An arginine on a loop, just past a long β-strand, marked one end of the binding site on the target, a PPC domain-containing protein from Bacillota. The binder was an 82-residue minibinder. All structures and binding outcomes described here were predicted by computation, and none came from an assay.

Target sequence: MNGLGAADDVTVGVYFPATQEYKSNQFQGEYEIISLHGTLTTQEDQPYGHFHMSIGDQEGRVFGGHLNRAVISATCELVVTLLGGRVERRMDPEIGLNLMAFEA

Starting binder: DKTIKINLFASNIPVEIEITQNDDGTFTVTVTVKTDPPDVKTVTVPVTDDIEVKAVLIISRNPKTNKATTTLTVIKRRLNHQ

In the starting design, which served as the first lead, the binder's fifth strand paired backbone to backbone with target residues from A74 to L82. Its first strand ran from target D45 and R86, past L40, to A70 and I72.

With F9Y and A55L applied to the binder, predicted binding stayed flat. In the first strand, tyrosine kept target V71 and I72 but lost the R69 contact and the backbone bond to A70. In the fifth, leucine reached target L82. Neither edit was kept.

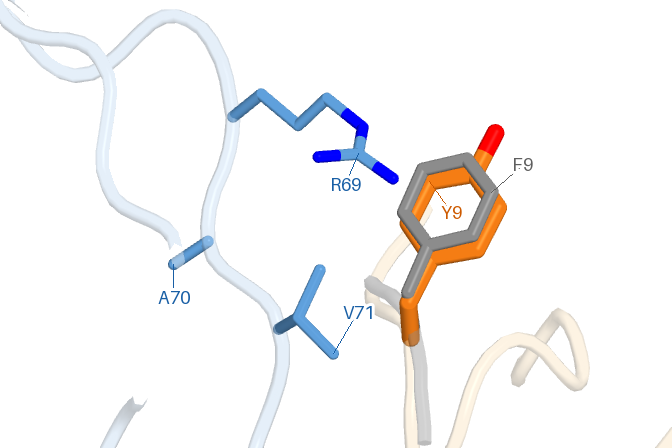
Binder edit F9Y beside target R69, A70 and V71, with the old side chain in gray, the new in orange and target residues in blue. The close-ups each come from a single predicted structure, whose polar contacts are dashed; some don't hold up in repeat predictions, and the text doesn't count them.

Following S60D, the modelled complex was about equally stable. The fifth-strand serine had only grazed target A74 and T75, whereas aspartate hydrogen-bonded to T75. The added bond brought no evident benefit, and serine stayed.

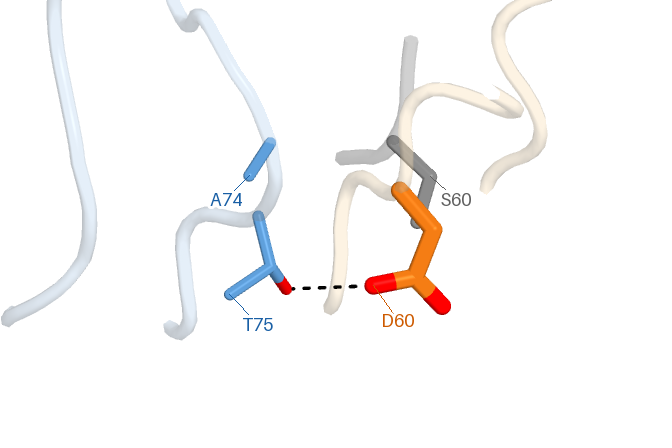
Binder edit S60D with target A74 and T75.

Carrying K54L and V56A, the binder was predicted to bind less readily. Both original fifth-strand side chains had rested against target V79, and the lysine also against T81. The variant could not be placed reliably on the target, so lost cover over V79 was only a possible cause. Both edits were dropped.

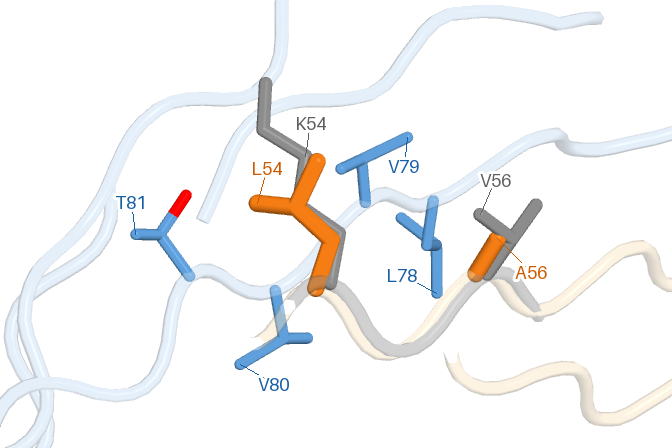
Binder edits K54L and V56A with target L78, V79, V80 and T81.

The F27A variant was expected to be about as able to bind as the current lead. The third-strand phenylalanine had covered target L82, L83 and G84, while alanine scarcely reached L82. The ring appeared dispensable, although the edit was not adopted.

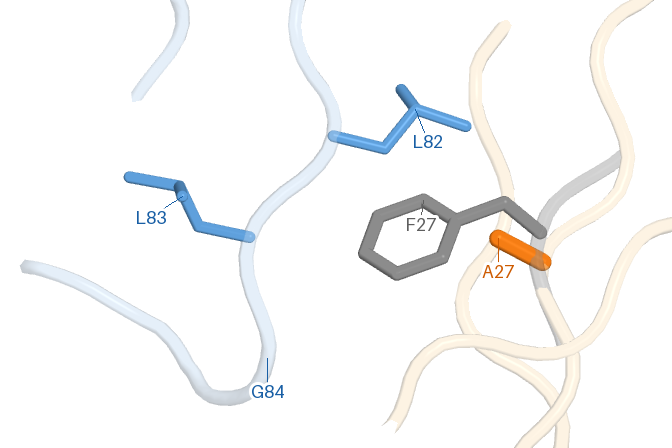
Binder edit F27A with target L82, L83 and G84.

The K2I and L57I variant was predicted to bind more tightly than the current lead, and replaced it. Binder K2, in the first strand, had formed a salt bridge with target D45 but lay near the positive R86. Isoleucine kept contact with target T42 and R86, plausibly without that repulsion. Binder position 57 retained its backbone bond to target L78. Neither edit was tested alone.

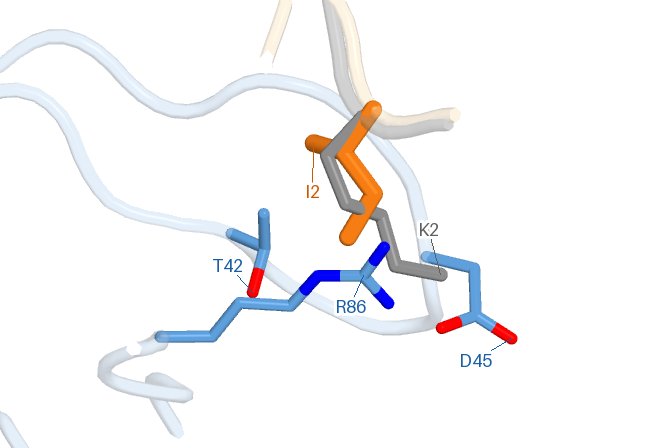
Binder edit K2I with target T42, D45 and R86.

When T3M and S11F were applied, computed binding held level. Methionine, like threonine, only skimmed target P47. In the loop after the first strand, phenylalanine lay against target S73, but binder R61 lost its hydrogen bond to that residue's backbone, perhaps an even trade. The current lead stood.

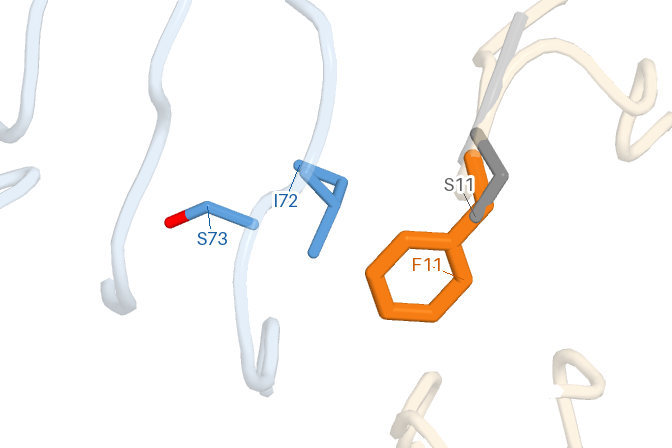
Binder edit S11F with target I72 and S73.

Following I4H, the modelled complex was far more stable, and this variant became the current lead. The first-strand isoleucine had lain against target L40, T41 and P47. Histidine kept L40 and P47 and added a hydrogen bond to the T41 backbone. A flat ring with polar atoms probably suited this mixture of nonpolar side chains and accessible backbone.

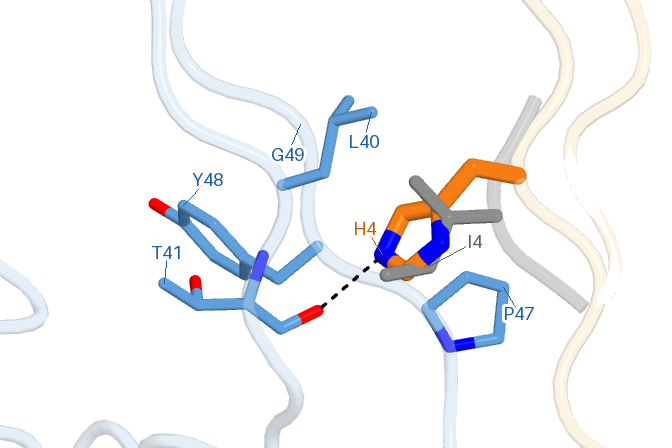
Binder edit I4H with target L40, T41, P47, Y48 and G49.

Bearing F9W, the binder was predicted to bind much as before. Tryptophan reproduced the contacts of phenylalanine with target R69 and V71 and its backbone bonds to A70 and I72. The larger ring found no new partner and was not retained.

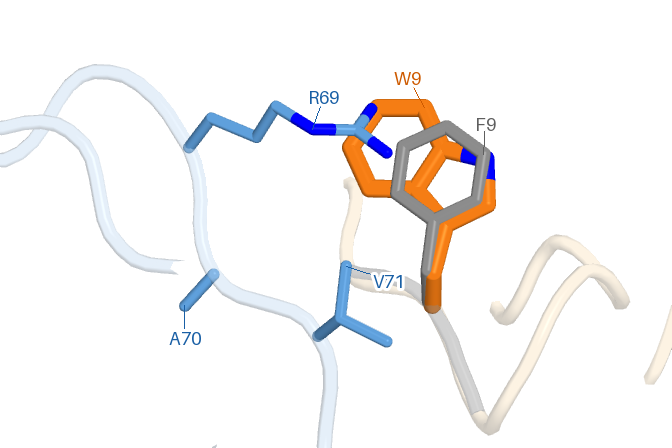
Binder edit F9W with target R69, A70 and V71.

The D1P and F27L variant was expected to bind about as well as the current lead, which remained in place. The binder's first residue stayed at the fringe of target R86, and leucine held L82 but lost L83. Binder H4 also exchanged its hydrogen bond to target T41 for simple contact, suggesting that this bond was not the whole value of histidine.

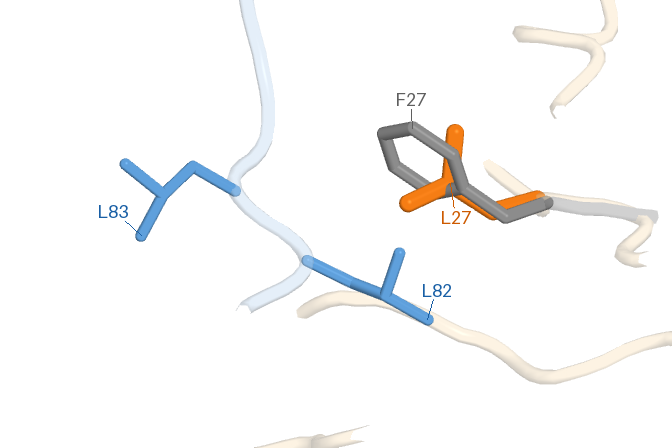
Binder edit F27L with target L82 and L83.

The complex with the A55V variant was computed to be about as tight as that of the current lead. Valine made the same backbone bond to target V80 as alanine, and its extra methyl groups gained no contact. Alanine was retained.

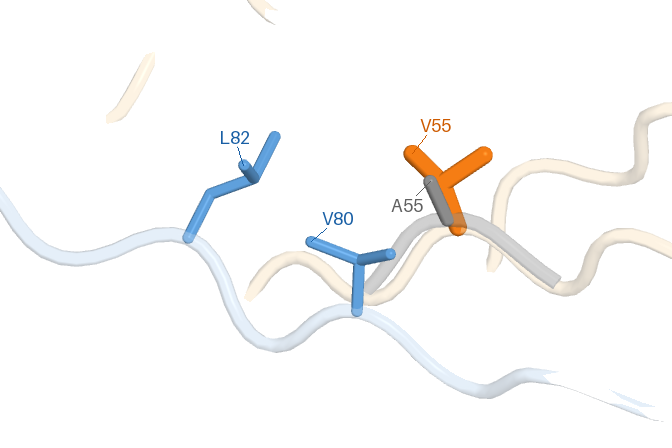
Binder edit A55V with target V80 and L82.

With S11G and N22H applied, predicted binding went up, and both edits entered the current lead. The loop serine had only brushed target V71 and I72, whereas glycine formed a backbone bond with I72, possibly because it can adopt conformations unfavorable to other residues. The second-strand histidine came marginally within reach of target R86, where asparagine had made no lasting contact. The two contributions were not separated.

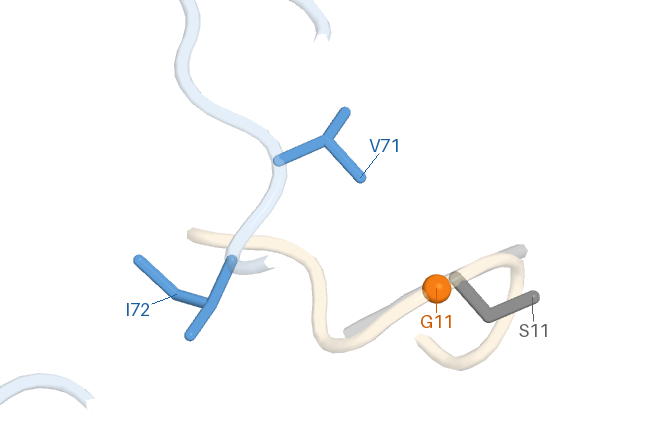
Binder edit S11G with target V71 and I72.

Following H4Y and I19L, the predicted stability of the complex was essentially unchanged. Tyrosine lost the hydrogen bond to target T41 but spread across L40, T41, T42 and P47, which may have compensated. In the second strand, leucine made looser contact with target V80 than isoleucine had. Neither edit went forward.

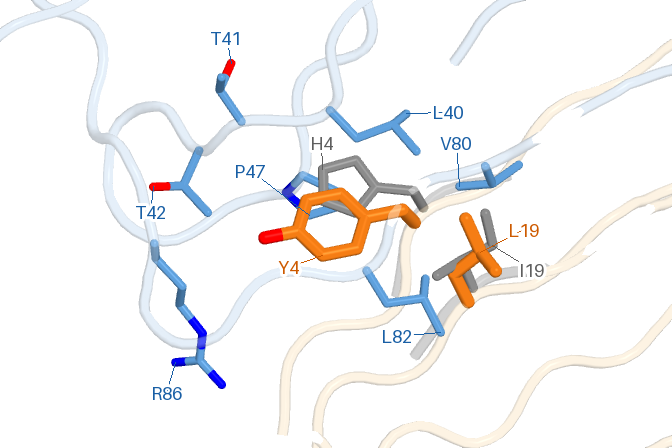
Binder edits H4Y and I19L with target L40, T41, T42, P47, V80, L82 and R86.

Given I2R, the binder was predicted to engage the target less readily. Isoleucine had by then been touching target T42, D45, P47 and R86. Arginine formed a salt bridge with D45 but brought positive charge beside R86, and binder Q21 lost its hydrogen bonds to that target residue. Repulsion and lost contacts probably outweighed the salt bridge, and isoleucine stayed.

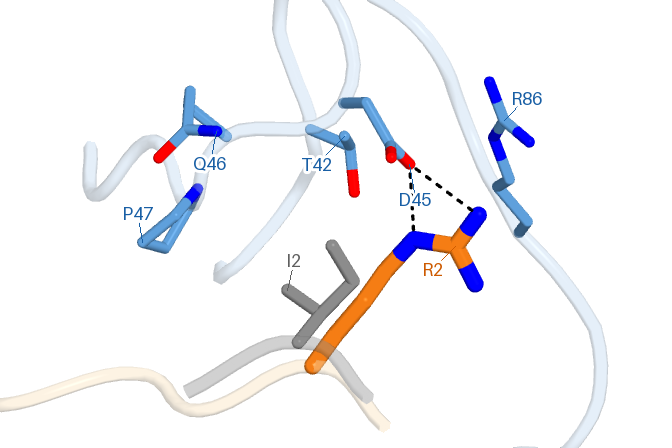
Binder edit I2R with target T42, D45, Q46, P47 and R86.

The K54S edit was expected to leave the binder about as able to bind, and was not kept. Lysine had leaned on target V79, while serine made only glancing contact with V79, V80 and T81. A long side chain thus seemed unnecessary here.

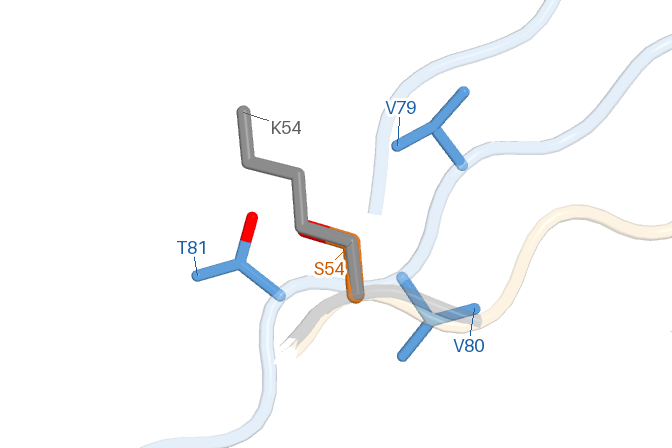
Binder edit K54S with target V79, V80 and T81.

The D1L variant was modelled as binding about as tightly as the current lead. Leucine, like aspartate, hardly reached target R86 from the binder's N-terminus, and binder Q21 lost some contact with that arginine at no apparent cost. The edit was set aside.

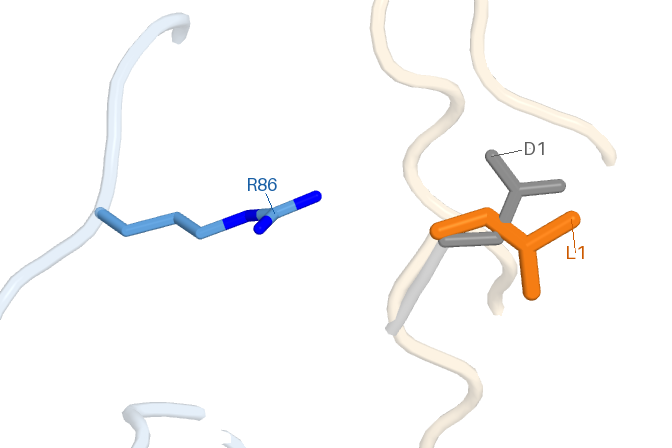
Binder edit D1L with target R86.

When H4L and A10Y were applied, predicted binding fell sharply. Leucine kept target L40 and P47 but could not hydrogen-bond to T41 through its side chain. Tyrosine, replacing an alanine that had just reached target I72, lay across I72, S73 and A74 and bonded to the A74 backbone. Its bulk may have displaced its neighbors, since binder F9, G11 and R61 lost hydrogen bonds to target A70, I72 and S73, respectively. Either edit could have been responsible, and both were discarded.

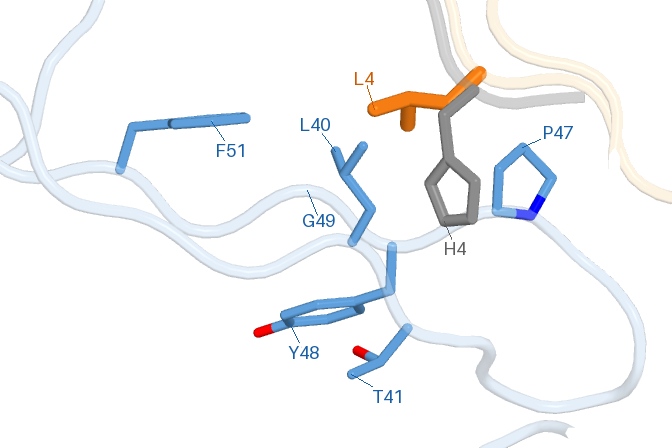
Binder edit H4L with target L40, T41, P47, Y48, G49 and F51.

Following D1E and R61F, the modelled complex was about as stable as before. Glutamate remained peripheral to target R86. In the fifth strand, phenylalanine lost the hydrogen bond that arginine had made to target S73, but still touched that residue and preserved the backbone pairing with A74. The current lead was unchanged.

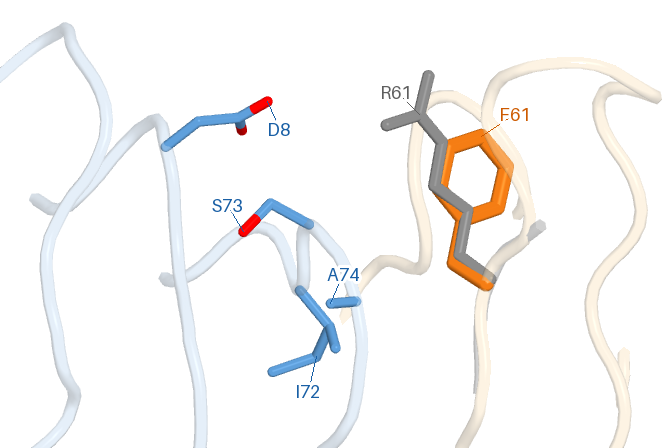
Binder edit R61F with target D8, I72, S73 and A74.

With I6A and I58V in place, the binder was predicted to bind less readily, and neither edit was kept. Binder I6, in the first strand, had nestled against target M1 and F51, whereas alanine made no consistent contact, and binder F9 lost its backbone bond to target A70. Valine sat more closely against target E77 than isoleucine had. Lost hydrophobic contact at binder position 6 seemed the likelier cause, although it was not isolated.

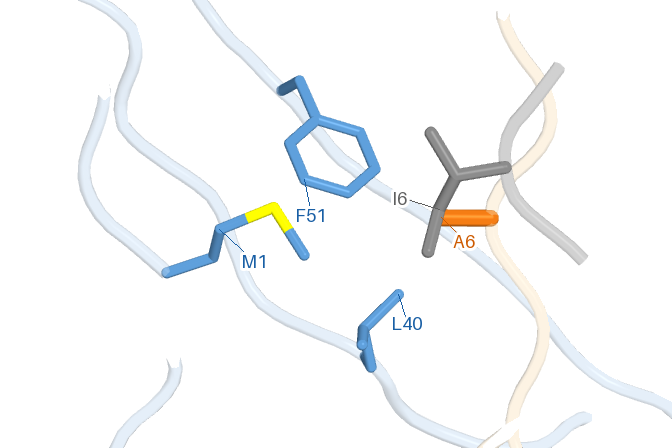
Binder edit I6A with target M1, L40 and F51.

The best design overall carried K2I, H4 in place of isoleucine (I4H), S11G, N22H and L57I. It was predicted to bind far better than the starting design, and its interface was modelled with confidence.

Final binder: DITHKINLFAGNIPVEIEITQHDDGTFTVTVTVKTDPPDVKTVTVPVTDDIEVKAVIIISRNPKTNKATTTLTVIKRRLNHQ

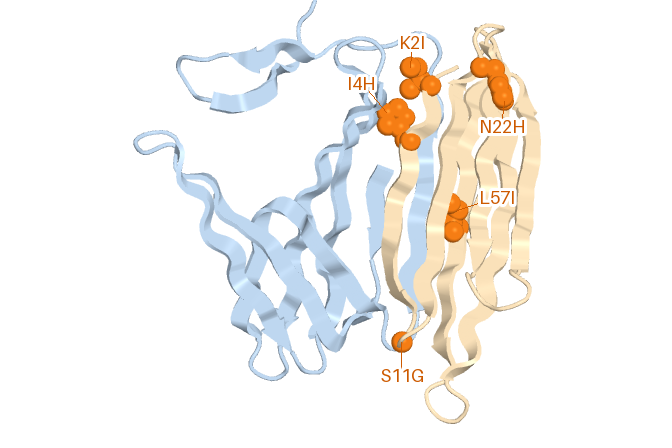
The final complex, with the target in pale blue, the binder in pale orange and side chains that differ from the start as orange spheres.

The predictions favored a binder built on backbone pairing, with binder V53, A55, I57, I59 and R61 bonded along target L82 to A74, and binder F9 and G11 bonded to the target segment from A70 to I72. The clearest side-chain preferences lay in the binder's first strand. Position 2 did best with an uncharged, hydrophobic residue beside target R86, which in the final model was also engaged by hydrogen bonds from binder Q21 and a salt bridge from binder D23. Binder position 4 favored a ring with a polar group against target L40, T41 and P47, either histidine or possibly tyrosine. Paired edits suggested, less firmly, a sizeable hydrophobic residue at binder position 6 for target M1 and F51, and glycine at binder position 11.

Binder position 9 accepted each aromatic residue tried, and positions 1, 27, 55, 60 and 61 tolerated change. The predictions argued against positive charge at binder position 2, even with a salt bridge available. They also disfavored three combinations in the binder: leucine at 4 with a bulky tyrosine at 10, shortened side chains at 6 and 58, and leucine at 54 with alanine at 56.